The starting design is a 63-residue minibinder whose two main helices and connecting loop lie against a phosphoesterase from Phycisphaerae. All structures and binding effects described here are computed, and none has been measured.

Target sequence: MALVGLLSDSHGEWLRTQKAISVLRNQGCDYILHMGDIETHEVLDALAGTNVSMVFGNCDFLSHLESYAISLGLDVQHPAGTIEIDGKRIAFLHGHDEKQYLRFLDDPSIDVIVHGHTHEKRDEMVNNTRCINPGALHHAPVYTVAVLDTSSDSLTFHELD

Starting binder: SKEEALELANEIKFAILEEVFKEGDEHAAKKGLEWYQDPEVRAVGSELRIIFRAIEDYIEENV

Predicted starting complex, target first:
Amino acid sequence: MALVGLLSDSHGEWLRTQKAISVLRNQGCDYILHMGDIETHEVLDALAGTNVSMVFGNCDFLSHLESYAISLGLDVQHPAGTIEIDGKRIAFLHGHDEKQYLRFLDDPSIDVIVHGHTHEKRDEMVNNTRCINPGALHHAPVYTVAVLDTSSDSLTFHELD
Amino acid sequence: SKEEALELANEIKFAILEEVFKEGDEHAAKKGLEWYQDPEVRAVGSELRIIFRAIEDYIEENV
């Protein structure tokens, strides 16, 4: 319950997305967040049957991908979402909408912002808000996912091949 | 610039997807299906992604 799996920027890499989900579940993640740039229905298939909450990114043809994601029972919180775990309020978005990012950053009720878009791992404090990017599953020097332990605040990155 | 080329490629991708899926949606609707229930429409989407990936990879490597 205290472990949150984070992945982003699949860009149609459905096999790598399957591996990412497997890693996160093997770590004991009961909650998983995907920050968008899905691009294909095959990536949605790789997410199906898991406890995934998700948004879409700037590369996603929304009308088709959103309807299928909903049909698969995925928790679509587009364009941006929040969850609360262990008293922490975690906002998540793709990150291409800078106005939405700044709104979360300025919201004192948000403890953590998780985003994608840049394809770069990130874990830093901006004022009183922790900003995390789990890395990407495409167009990155190393493909990564992350696990956030909400009870200890520990963040661990996991490399994929 | 590479960034401008990738943005243009994404705009072209969406323009193509809009036109192709308009026809795909009509095709599925004649059968009483949503697009994701129609294997012919799903297959078109899968093939287009291969094409778009090739364009994006070319830009990343050469622009």

The binder's first helix runs across the target's Cys59, Phe61 and His64. Its loop sets Trp35 and Tyr36 around the target's Tyr68. Its second helix passes the target's Glu39, His41 and Glu42 and reaches His138 and His139. Each mutant is compared with its parent, the best design up to that point.

## Mutant 1

Phenylalanine in place of Leu6, tyrosine in place of Phe21 and tryptophan in place of Glu60 give a mutant that ranks higher and becomes the parent. Phe6 reaches the target's His139, where leucine made no steady contact, and Trp60 covers Ala140 as well as His139. Tyr21 keeps the old contacts with the target's Phe61 and His64, while the binder's Asp57 gains a hydrogen bond to His138. Aromatic packing around His139 may help, though no substitution is tested alone.

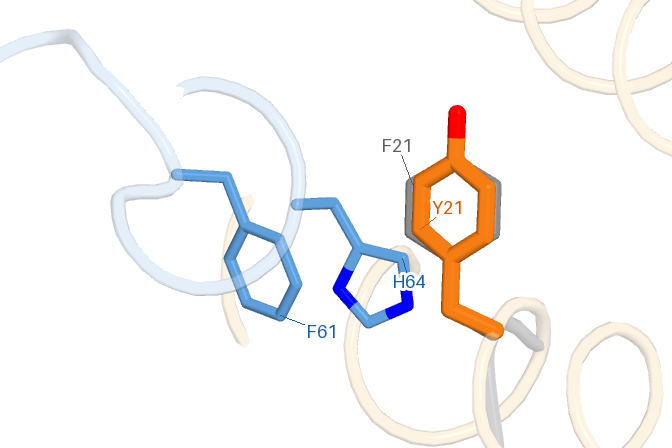
Tyrosine in place of Phe21 beside the target's Phe61 and His64, with the old side chain gray, the new one orange and target residues blue. Throughout, dashed lines are the polar contacts of just the one model drawn; the text goes by what most predictions agree on, which may be fewer bonds.

## Mutant 2

With isoleucine in place of Leu17, leucine in place of both Tyr21 and Tyr36, and glutamate in place of Arg53, the design ranks far lower. It has no reliable modelled position, so new contacts cannot be read. The substitutions remove the rings that lay against the target's Phe61 and Tyr68, and reverse a charge that paired with its Glu13. Any of these could contribute.

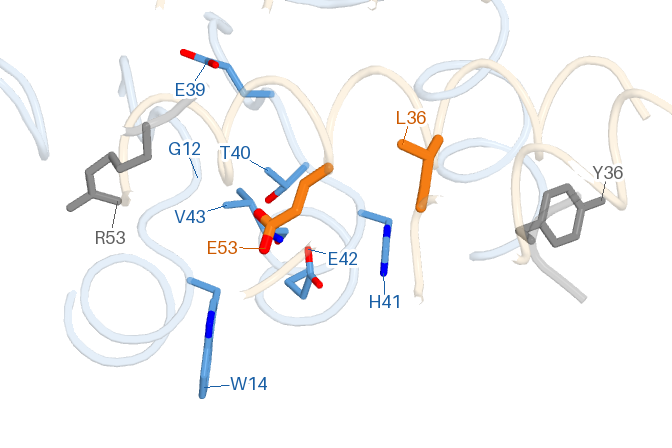
Glutamate in place of Arg53 and leucine in place of Tyr36, laid onto the parent's pose, with target residues including Trp14, Glu39 and His41.

## Mutant 3

Valine in place of Leu17, asparagine in place of Glu18, tyrosine in place of Asp25 and aspartate in place of Glu56 make a much poorer predicted binder. The new residues keep their old partners, but the binder's Lys13 loses its salt bridge to the target's Glu39 and its hydrogen bond to the Cys59 backbone, and Tyr21 leaves Phe61. This suggests a less snug fit of the first helix.

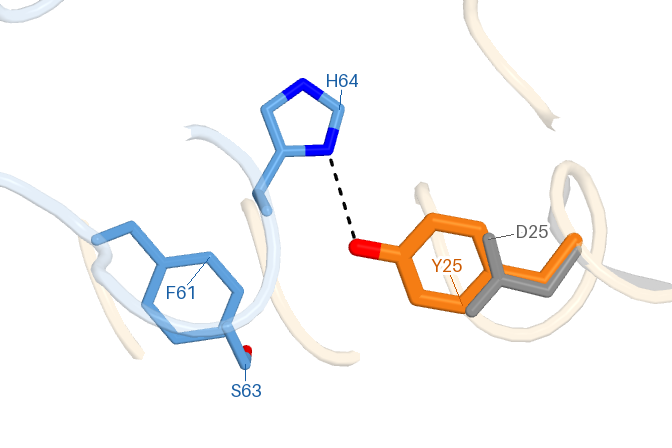
Tyrosine in place of Asp25, with the target's Phe61, Ser63 and His64.

## Mutant 4

Methionine in place of Phe14, isoleucine in place of Glu47, glutamine in place of Arg53 and serine in place of Glu56 are together predicted to strengthen binding, and all are carried forward. Met14 covers the target's Cys59, Asp60 and Phe61 as phenylalanine did, and position 47 still has no steady contact. Gln53 trades a salt bridge with the target's Glu13 for hydrogen bonds to that residue and the His11 backbone. Ser56 removes a negative charge beside the target's Glu39, a plausible source of the gain.

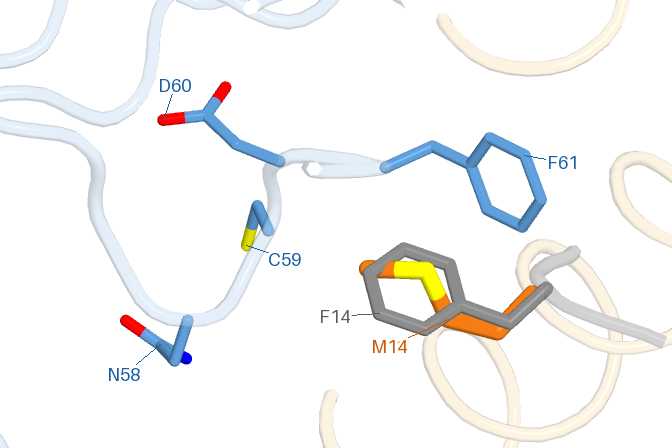
Methionine in place of Phe14, with the target's Asn58, Cys59, Asp60 and Phe61.

## Mutant 5

This mutant has glutamine in place of Glu18, phenylalanine in place of Tyr21, asparagine in place of Asp25 and valine in place of Gln53, and it ranks worse. The first-helix substitutions keep most contacts with the target's Phe61 and His64. Valine, short and nonpolar, cannot make glutamine's hydrogen bonds to the target's His11 and Glu13, and the binder's Trp60 slips off Ala140. These losses may account for the drop.

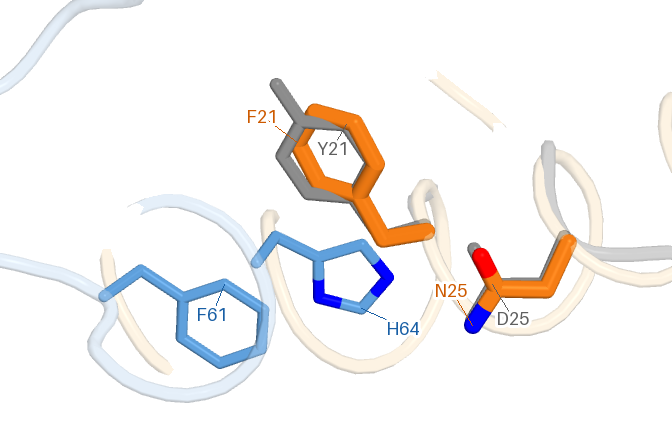
Phenylalanine in place of Tyr21 and asparagine in place of Asp25, with the target's Phe61 and His64.

## Mutant 6

Lysine in place of Glu26, glutamate in place of Ile47, arginine in place of Gln53 and glutamate in place of Ser56 are predicted to weaken binding. Positions 26 and 47 make no steady target contact. Arg53 restores the salt bridge to the target's Glu13, but Glu56 again sits near its Glu39, and the binder's Arg49 loses its pairing with Glu42. The result fits a penalty for that charge repulsion without isolating it.

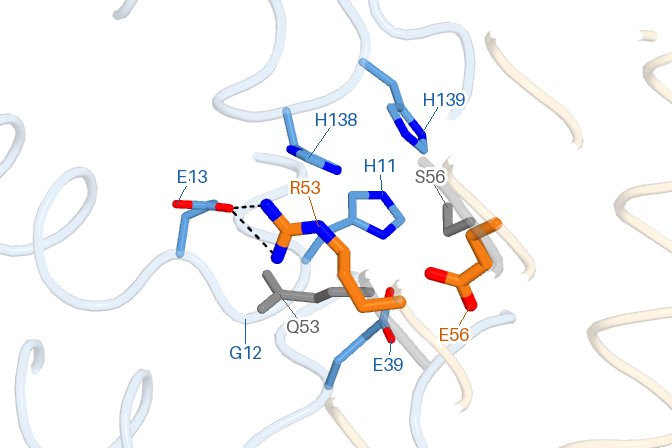
Arginine in place of Gln53 and glutamate in place of Ser56, with target residues including Glu13, Glu39 and His138.

## Mutant 7

Leucine in place of Gly45 yields a better predicted binder, which becomes the parent. The contacts do not explain why: both residues only graze the target's His41, and the binder's loop loses its hydrogen bonds to His64 and Ser67. Leucine favors a helix more than glycine does, so it may steady the second helix or pack within the binder.

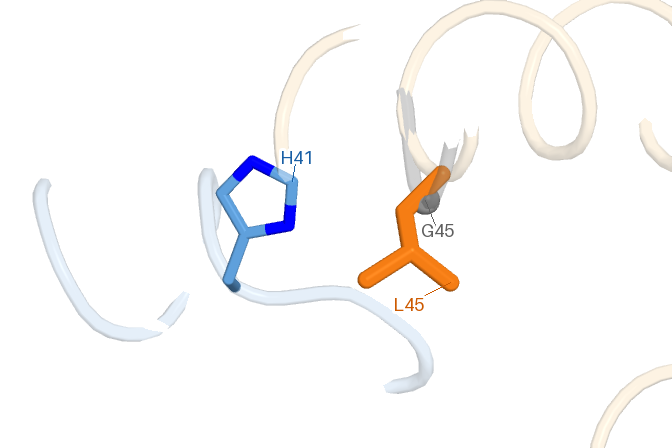
Leucine in place of Gly45, with the target's His41.

## Mutant 8

Phenylalanine in place of Arg49 leaves the ranking essentially unchanged, and the parent stays. Arginine lay against the target's Gly12 and Thr40 and formed a salt bridge with Glu42, whereas the ring rests on Glu39 and Thr40. Either the new packing compensates or the salt bridge contributes little.

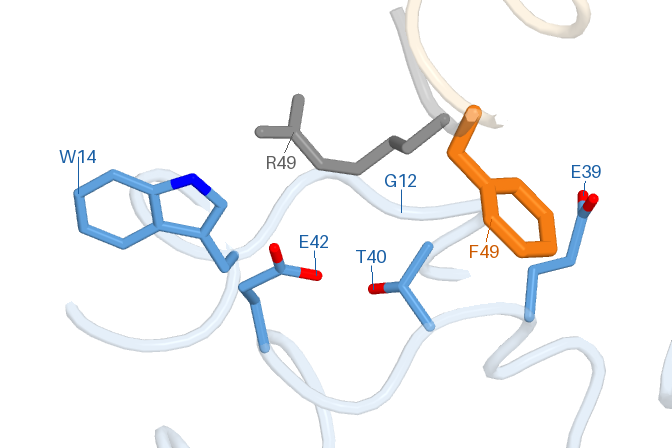
Phenylalanine in place of Arg49, with target residues including Glu39, Thr40 and Glu42.

## Mutant 9

With phenylalanine in place of Tyr36, the mutant ranks level with the parent and is not kept. Both rings sit against the target's Tyr68 and Ser71, so the hydroxyl appears dispensable.

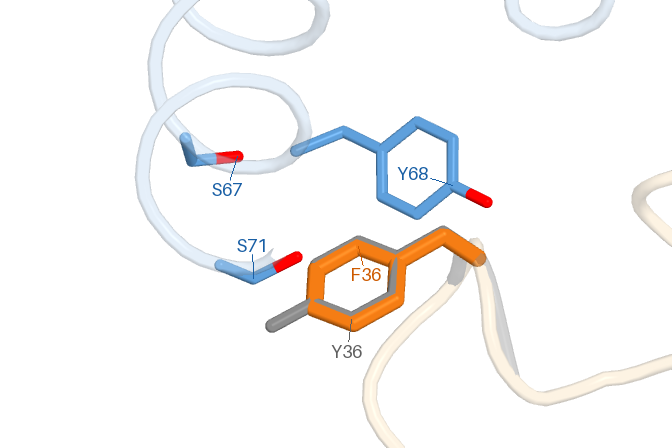
Phenylalanine in place of Tyr36, with the target's Ser67, Tyr68 and Ser71.

## Mutant 10

Glutamine in place of Leu45 ranks lower. It only brushes the target's His41 and His64, although the binder's Trp35 regains a hydrogen bond to Ser67. Since glutamine also suits a helix, leucine's advantage probably involves its hydrophobic bulk.

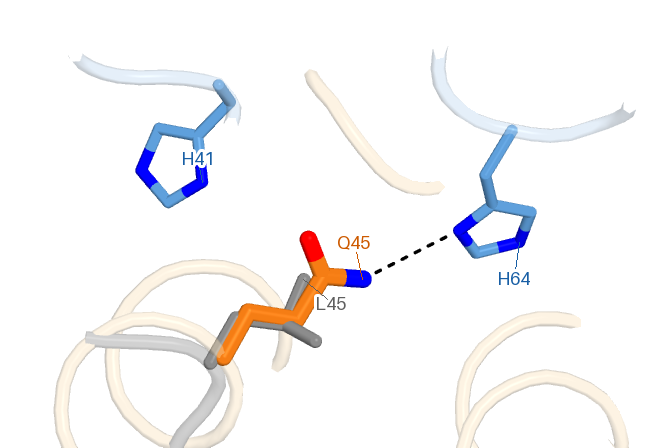
Glutamine in place of Leu45, with the target's His41 and His64.

## Mutant 11

Leucine in place of Tyr36, methionine in place of Leu45 and phenylalanine in place of Trp60 produce a design that ranks far worse. No dependable placement on the target emerges. The parent's aromatic contact with the target's Tyr68 is removed and the ring facing His139 shrinks. Leu36 is shared with mutant 2, which makes it a suspect.

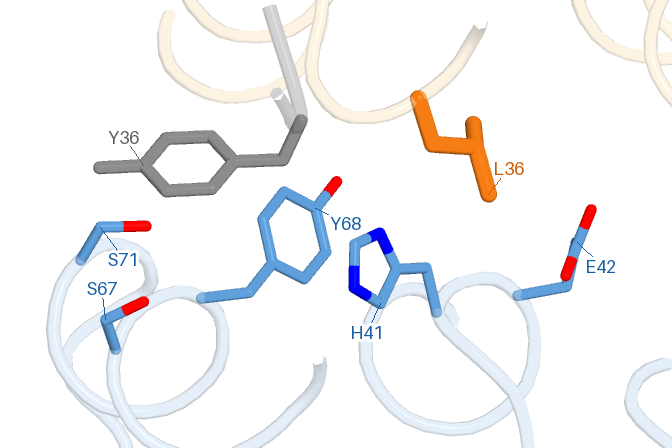
Leucine in place of Tyr36, with target residues including His41, Tyr68 and Ser71.

## Mutant 12

Phenylalanine in place of Leu17 is predicted to weaken binding. Both side chains touch the target's Phe61, so the contacts offer no clear cause. A rigid ring may fit less well among the binder residues already surrounding Phe61.

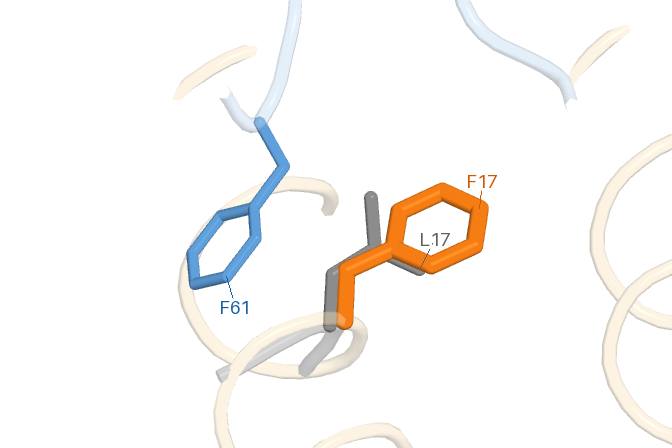
Phenylalanine in place of Leu17, with the target's Phe61.

## Mutant 13

Arginine in place of Glu18 makes no appreciable difference to the ranking, and glutamate is retained. Both rest against the target's Phe61, presumably through their carbon chains, and the sign of the charge seems unimportant.

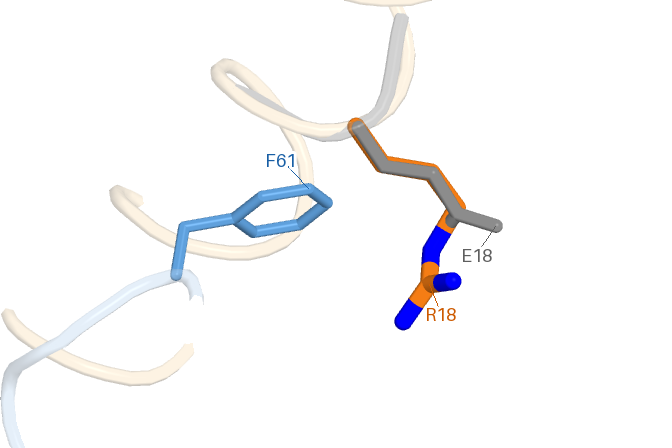
Arginine in place of Glu18, with the target's Phe61.

## Mutant 14

Glycine in place of Asn10, phenylalanine in place of Tyr21, leucine in place of Arg42 and glutamate in place of Asp57 give a poorer predicted binder. Gly10 loses the hydrogen bond to the target's Asn58 backbone. Leu42 still touches the target's His41 but cannot pair with Asp45 or hydrogen-bond to Tyr68, and Glu57 gives up the bonds to His138 and His139. Phe21 keeps its contacts, so the scattered polar losses are the likelier cause.

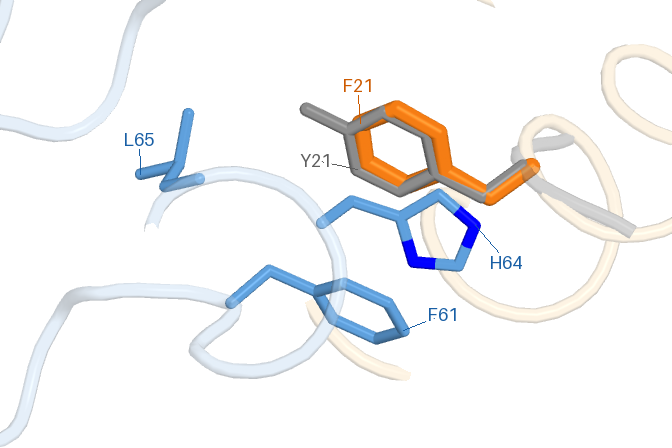
Phenylalanine in place of Tyr21, with the target's Phe61, His64 and Leu65.

## Mutant 15

Leucine in place of Tyr36, on its own, ranks far lower. The side chain leaves the target's Tyr68 and Ser71 for His41, and the binder's Trp35 loses its packing on both His41 and Tyr68. Since phenylalanine is tolerated, a ring here seems to hold the loop in position. This substitution could also explain much of the fall in mutants 2 and 11.

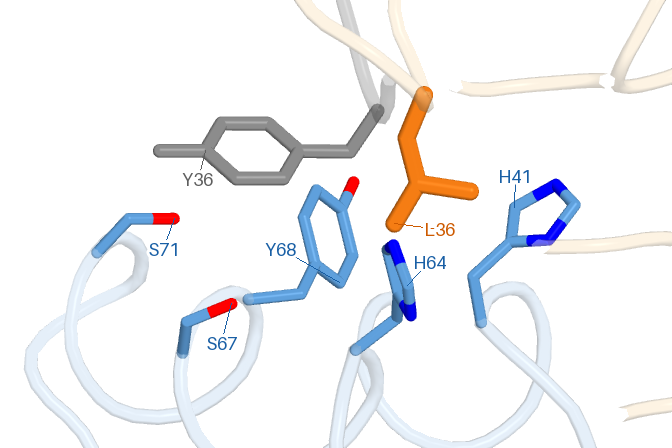
Leucine in place of Tyr36, with target residues including His41, Tyr68 and Ser71.

## Mutant 16

Alanine in place of Arg49 ranks about the same as the parent, which stays. The salt bridge to the target's Glu42 disappears, leaving a faint contact with Thr40, while the binder's Ser46 gains a hydrogen bond to His41. With both alanine and phenylalanine tolerated, Arg49 appears to contribute little.

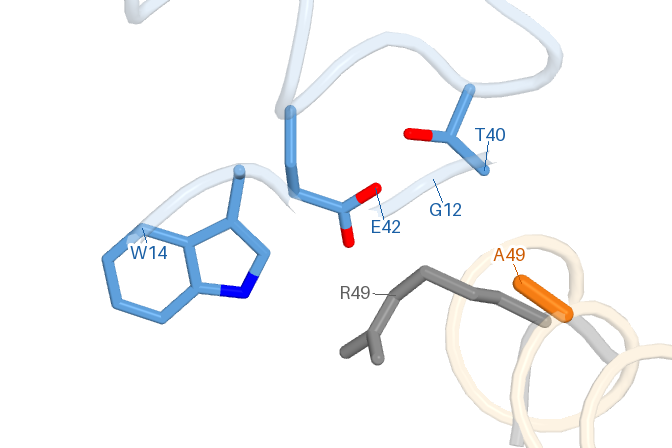
Alanine in place of Arg49, with the target's Gly12, Trp14, Thr40 and Glu42.

## Mutant 17

Phenylalanine in place of Leu17, leucine in place of Glu18 and glutamate in place of Leu45 are predicted to weaken binding sharply. Positions 17 and 18 still meet the target's Phe61, Glu45 hydrogen-bonds to its His41, and the loop regains contacts with Ser67. These additions do not explain the fall, but Phe17 and a polar residue at 45 each ranked lower alone, and their costs may add up.

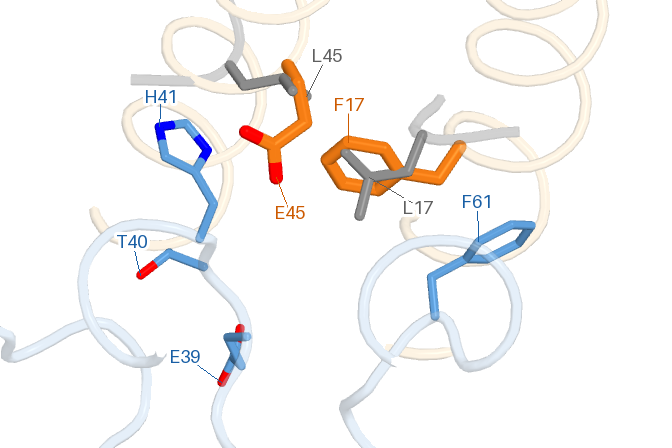
Glutamate in place of Leu45 and phenylalanine in place of Leu17, with target residues including His41 and Phe61.

## Mutant 18

With valine in place of Asn10, glutamate in place of Lys13, asparagine in place of Met14 and tyrosine in place of Ser46, the mutant ranks much worse. The binder's Glu13 now faces the target's Glu39 with a like charge, where lysine formed a salt bridge. Hydrogen bonds to the target's Asn58, Cys59 and Glu42 are lost, and Asn14 touches only Phe61. Repulsion and thinner packing probably both contribute.

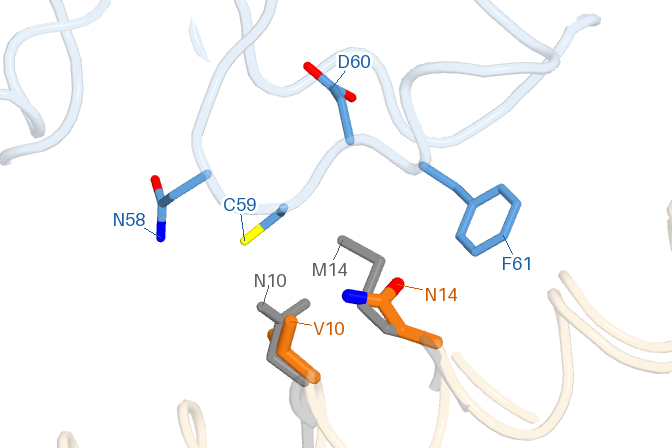
Asparagine in place of Met14 and valine in place of Asn10, with the target's Asn58, Cys59, Asp60 and Phe61.

## The resulting design

The best design is mutant 7, which also carries the substitutions of mutants 1 and 4. It ranks far higher than the start, and its interface is predicted with confidence.

Final binder: SKEEAFELANEIKMAILEEVYKEGDEHAAKKGLEWYQDPEVRAVLSILRIIFQAISDYIWENV

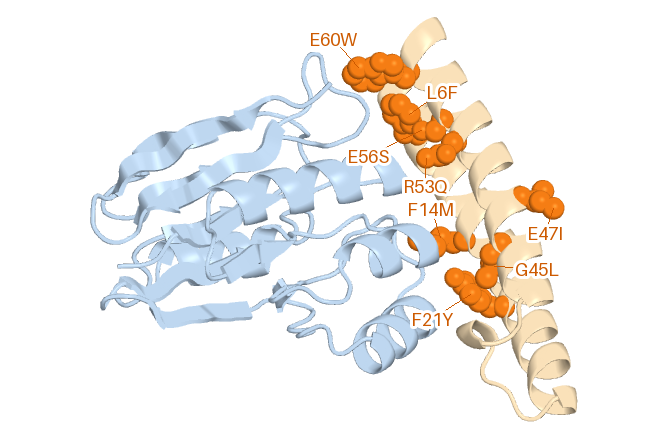
The final complex, with the target pale blue, the binder pale orange and side chains that differ from the start as orange spheres.

## What the predictions favor

The clearest preference is for an aromatic ring at binder position 36, beside Trp35 and against the target's Tyr68. Single substitutions also favor leucine over phenylalanine at 17, facing the target's Phe61, and leucine over glycine or glutamine at 45. Positions 18 and 49 tolerate quite different side chains.

Evidence elsewhere comes from combined substitutions. It favors Met14 and Tyr21 around the target's Phe61, and Phe6 and Trp60 against its His139. It also supports keeping the binder's polar contacts: Asn10 and Lys13 to the target's backbone at Asn58 and Cys59, Arg42 to Asp45, Gln53 to His11, and Asp57 to His138 and His139. Near the target's Glu39, the predictions favor a positive charge at 13 and a small neutral residue at 56. They argue against acidic residues at either position, against polar residues at 45, and above all against losing the ring at 36.